User: What surface does this antibody Fv cover on its target, the Sigma70_r4_2 RNA polymerase protein from Tuwongella immobilis?

Target: MEESEWARLLKPLTPHQRKILSLRYRIGLSEKEVAIMLGLSESTIGTTCAHCIRELRSLFSHTNTRLAAAS

Starting design: VH: EVKLEESGGGLVQPGGSMKLSCAASGFNIQFHDIDWVRQSPEKGLEWVAEIKDILEGGAIHYAESVKGRFTVSRDDSKSSVYLQMNSLRAEDTGIYYCSGLDYEYWGQGTLVTVSA VL: QVVLTQSPGIMSASPGEKVTITCSASSSVDFMYWFQQKPGTSPKLWIYSTRFLASGVPARFRGSGSGTSYSLTISRMEAEDAATYYCQQTDEFPWTFGGGTKLEIK

Reply: It covers the target's stretch from Lys11 to Lys19, a helix end around Met37 and Leu38, and a helical face bearing His51, Glu55 and Leu59. Numbering is sequential along each chain, not by an antibody scheme. All structures and binding effects here come from computation rather than measurement.

User: What do heavy-chain F27L and G58S do?

Reply: This candidate is predicted to bind more tightly and becomes the running best. In CDR-H1, Leu27 only grazes target Leu38, Gly39 and Leu40, as phenylalanine does, while position 58 in CDR-H2 has no lasting contact either way. Heavy-chain Asn28, however, gains a hydrogen bond to the target's Ile36 backbone and a contact with Gly39. The smaller leucine may let the loop settle, but neither swap is tested alone.

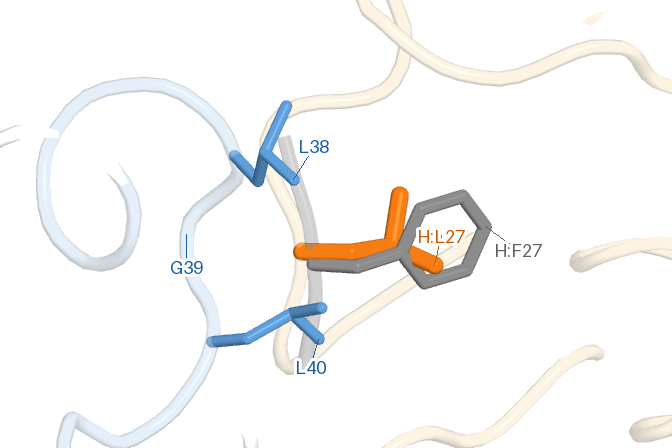
Heavy-chain F27L, with the old side chain gray, the new one orange, and target Leu38, Gly39 and Leu40 blue. Only one of the repeated predictions is pictured each time, with dashes for its possible hydrogen bonds; the text counts only contacts that most of the models share.

User: And heavy-chain F31Y with L101I?

Reply: The pair ranks higher and is carried forward. Tyr31 in CDR-H1 still lies against target Met37 and Leu38, its backbone hydrogen-bonded to Lys19. Ile101 in CDR-H3 still meets target His16. Nearby, heavy-chain Asp102 trades contact with target Pro15 for a hydrogen bond to Thr14, which may contribute, though neither swap can take the credit alone.

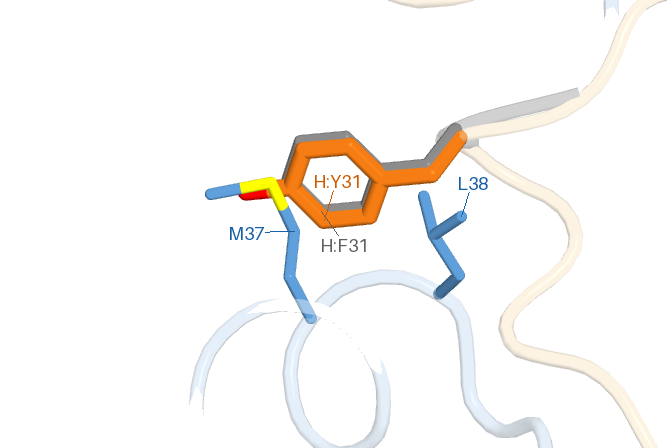
Heavy-chain F31Y beside target Met37 and Leu38.

User: What about heavy-chain Y31T?

Reply: It is expected to reduce affinity sharply, so Tyr31 stays. Threonine keeps the same partners and even adds a hydrogen bond to the target's Met37 backbone. But heavy-chain Asn28 loses target Ile36 and Gly39, and heavy-chain Leu55 leaves target Lys19. A broad ring probably covers the hydrophobic patch and supports its neighbors better than a short polar side chain.

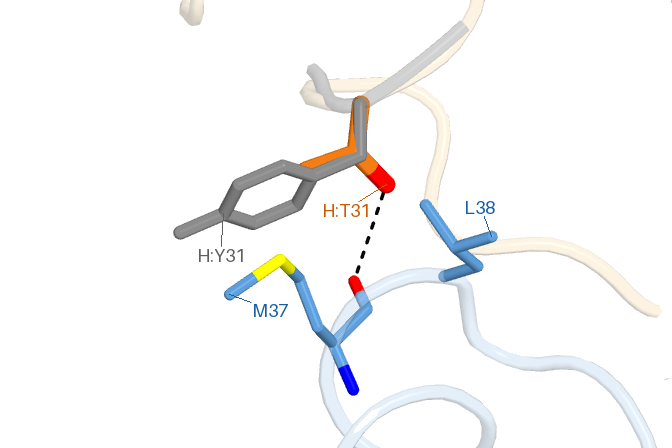
Heavy-chain Y31T beside target Met37 and Leu38.

User: How does light-chain Y33M fare?

Reply: It ranks about level and is not kept. The CDR-L1 tyrosine just brushes target Thr14 and Pro15, and methionine makes no persistent contact, so the ring seems to contribute little.

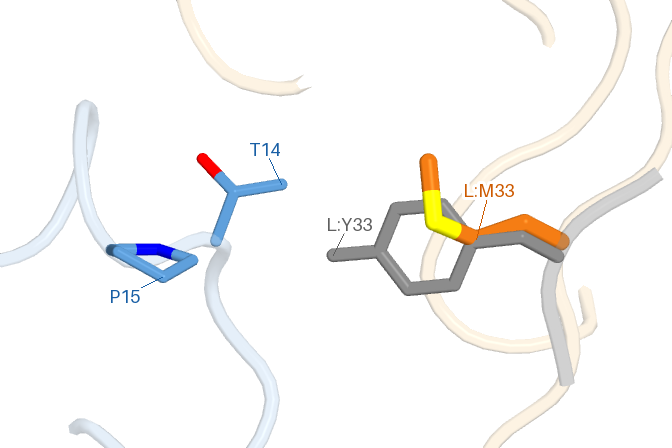
Light-chain Y33M near target Thr14 and Pro15.

User: What happens with heavy-chain G26Q and Y31F?

Reply: They come out far behind in the prediction and are dropped. Position 26 in CDR-H1 skims target Gly39 and Leu40 before and after, and Phe31 retains tyrosine's contacts. The contacts don't explain the loss, though glycine's backbone freedom or tyrosine's hydroxyl could matter.

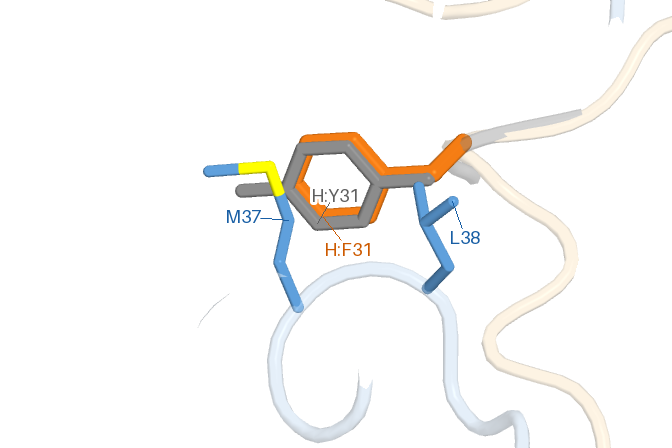
Heavy-chain Y31F beside target Met37 and Leu38.

User: And heavy-chain D33Y?

Reply: This swap is expected to enhance affinity and joins the running best. The CDR-H1 aspartate has no stable partner on the target, whereas tyrosine reaches Pro15. Aromatic rings sit well against proline's nonpolar ring, a likely source of the gain.

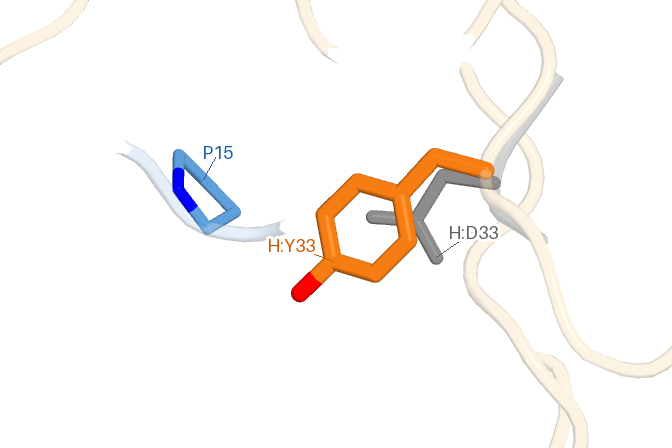
Heavy-chain D33Y with target Pro15.

User: What about heavy-chain E56D with light-chain F93Y?

Reply: Predicted binding is essentially unchanged, and neither is adopted. These positions, in CDR-H2 and CDR-L3 respectively, form no lasting target contact before or after.

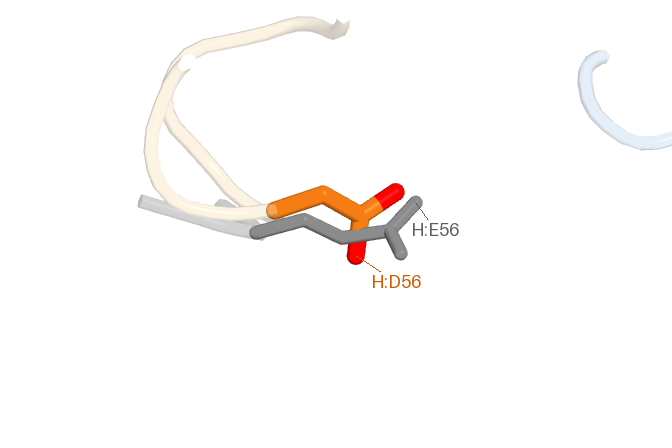
Heavy-chain E56D, with no target residue close enough to draw.

User: What does light-chain Y48F do?

Reply: The candidate is predicted to bind more weakly, so Tyr48 remains. This framework tyrosine hydrogen-bonds to target Gln17, His51 and Glu55 and rests against Thr14 and Glu55. Phenylalanine keeps only the Thr14 contact, suggesting that this polar cluster needs the hydroxyl.

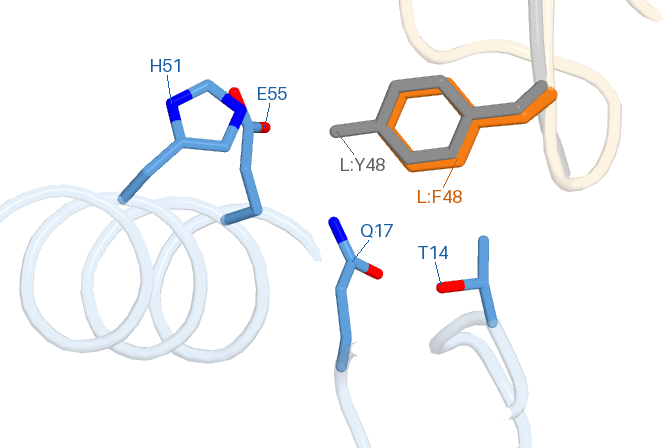
Light-chain Y48F among target Thr14, Gln17, His51 and Glu55.

User: And light-chain R51M?

Reply: It comes out about even in the prediction, and the running best stands. The CDR-L2 arginine hydrogen-bonds to target Ser58 and leans on Leu59. Methionine preserves only the nonpolar contact, so that hydrogen bond appears dispensable.

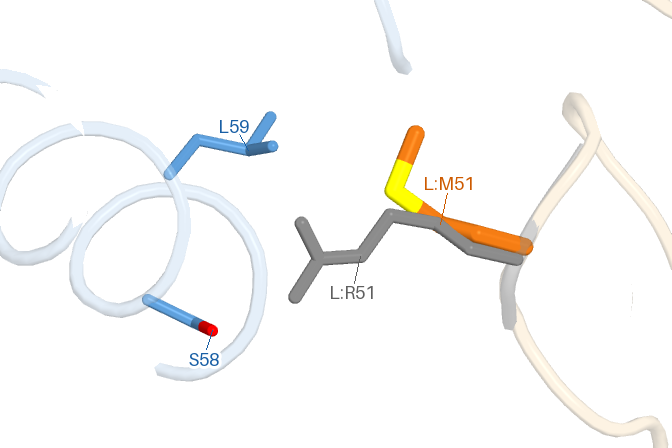
Light-chain R51M beside target Ser58 and Leu59.

User: How do heavy-chain N28R and D53Y fare?

Reply: They rank far lower and are set aside. In CDR-H1, Arg28 keeps asparagine's hydrogen bonds to the target backbone from Ile36 to Leu38. In CDR-H2, Tyr53 touches target Lys19 but cannot form aspartate's salt bridge, and heavy-chain Leu55 loses that lysine too. The missing charge pair is a plausible cause, although arginine's bulk and charge may also cost something.

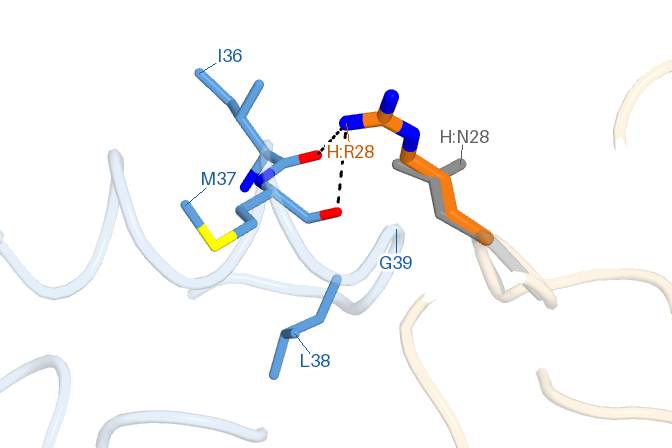
Heavy-chain N28R with target Ile36, Met37, Leu38 and Gly39.

User: What about heavy-chain L27F and Y31F?

Reply: Together they are expected to reduce affinity, so Leu27 and Tyr31 stay. Both positions keep their contacts, but heavy-chain His32 no longer rests against target Leu40. That hints at a shifted CDR-H1, without showing which reversion is responsible.

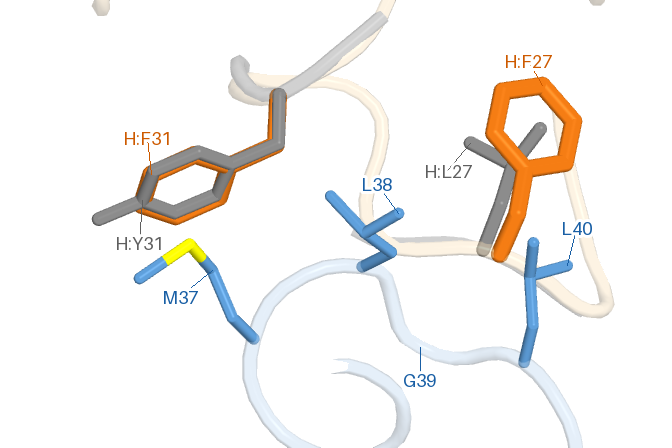
Heavy-chain Y31F and L27F with target Met37, Leu38, Gly39 and Leu40.

User: And heavy-chain G26Y with D102T?

Reply: This candidate is predicted to bind much more weakly and is discarded. Tyr26, like glycine, scarcely meets target Gly39 and Leu40. In CDR-H3, Thr102 keeps the hydrogen bond to the target's His16 backbone and picks up Pro15, but loses the bond to Thr14 and the close fit against His16. Aspartate may suit this helix start better, since such sites often favor negative charge, but replacing Gly26 could also hurt.

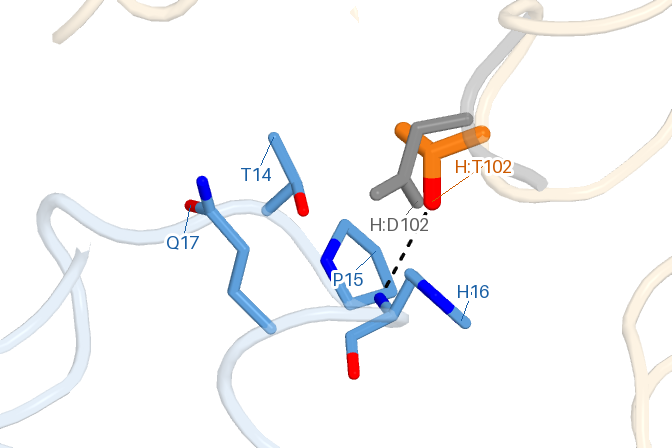
Heavy-chain D102T with target Thr14, Pro15, His16 and Gln17.

User: What does heavy-chain I29V do?

Reply: The ranking hardly moves, and Ile29 is retained. Neither side chain at this CDR-H1 position steadily engages the target.

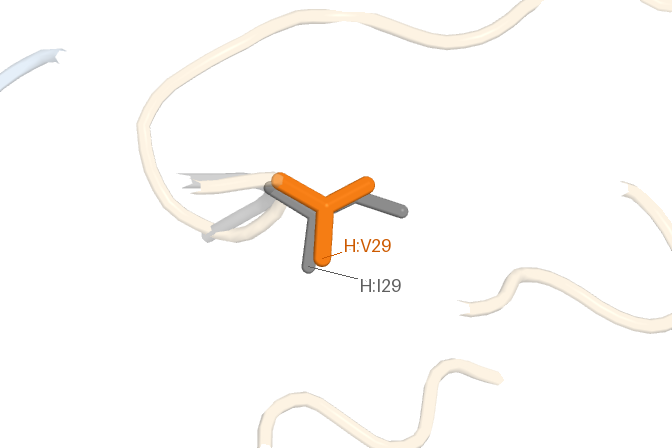
Heavy-chain I29V, with no target residue near enough to show.

User: And heavy-chain E56D alone?

Reply: Expected affinity stays about the same, so Glu56 remains. The shorter side chain keeps its charge and still has no regular target partner.

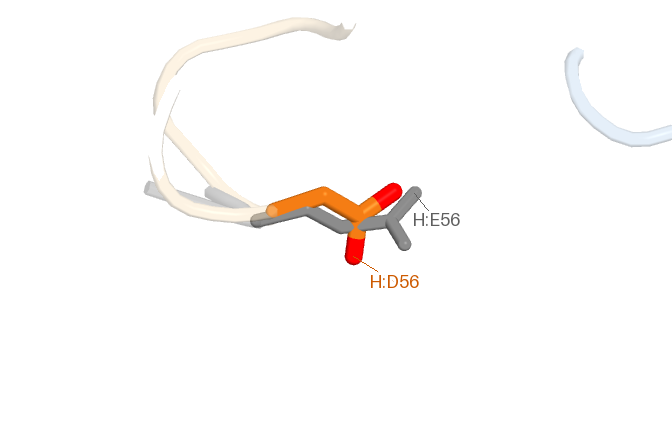
Heavy-chain E56D, with no target residue in drawing range.

User: What about heavy-chain L27F with Y33D?

Reply: The pair falls far behind in the prediction and is not kept. Position 27 still only grazes the target, but Asp33 gives up target Pro15. Heavy-chain His32 also loses target Leu40, and light-chain Tyr48 no longer presses against target Glu55. This fits the earlier benefit of Tyr33, though Phe27 may share the blame.

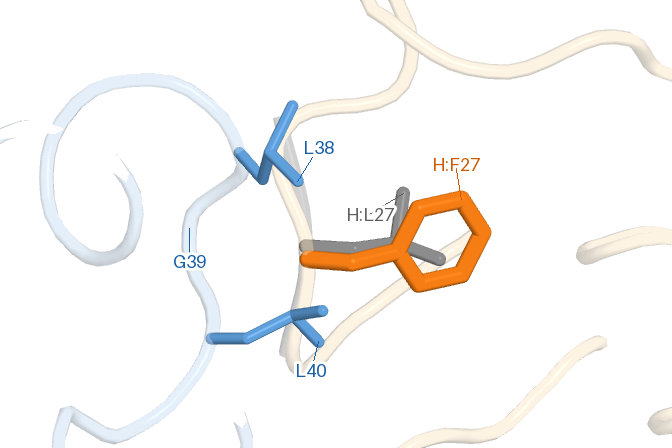
Heavy-chain L27F near target Leu38, Gly39 and Leu40.

User: Which design is best overall?

Reply: The one carrying heavy-chain F27L, F31Y, D33Y, G58S and L101I, with the light chain unchanged. It is predicted to bind far more tightly than the start, with a confidently modelled interface.

Final design: VH: EVKLEESGGGLVQPGGSMKLSCAASGLNIQYHYIDWVRQSPEKGLEWVAEIKDILEGSAIHYAESVKGRFTVSRDDSKSSVYLQMNSLRAEDTGIYYCSGIDYEYWGQGTLVTVSA VL: QVVLTQSPGIMSASPGEKVTITCSASSSVDFMYWFQQKPGTSPKLWIYSTRFLASGVPARFRGSGSGTSYSLTISRMEAEDAATYYCQQTDEFPWTFGGGTKLEIK

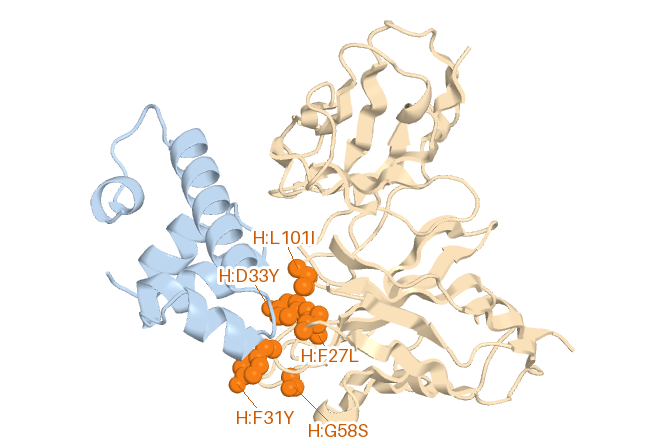
The whole final complex, with the target pale blue, the binder pale orange and side chains that differ from the start as orange spheres.

User: So what does this target want from a binder?

Reply: The predictions most clearly favor three tyrosines: heavy-chain Tyr31 over target Met37 and Leu38, heavy-chain Tyr33 against target Pro15, and light-chain Tyr48 offering its hydroxyl to target Gln17, His51 and Glu55.

Less certainly, since the evidence comes from paired swaps, they favor heavy-chain Asp53 opposite target Lys19 and heavy-chain Asp102 at target Thr14 and His16. The same caution applies to heavy-chain Gly26 and Leu27, which may help position Asn28 along the target backbone.

They argue against shrinking heavy-chain Tyr31 to threonine, removing the hydroxyl of light-chain Tyr48 and, more tentatively, neutralizing those aspartates or adding bulk at heavy-chain positions 26 and 27. Conservative swaps at heavy-chain 29 and 56, which lack lasting contacts, make little predicted difference.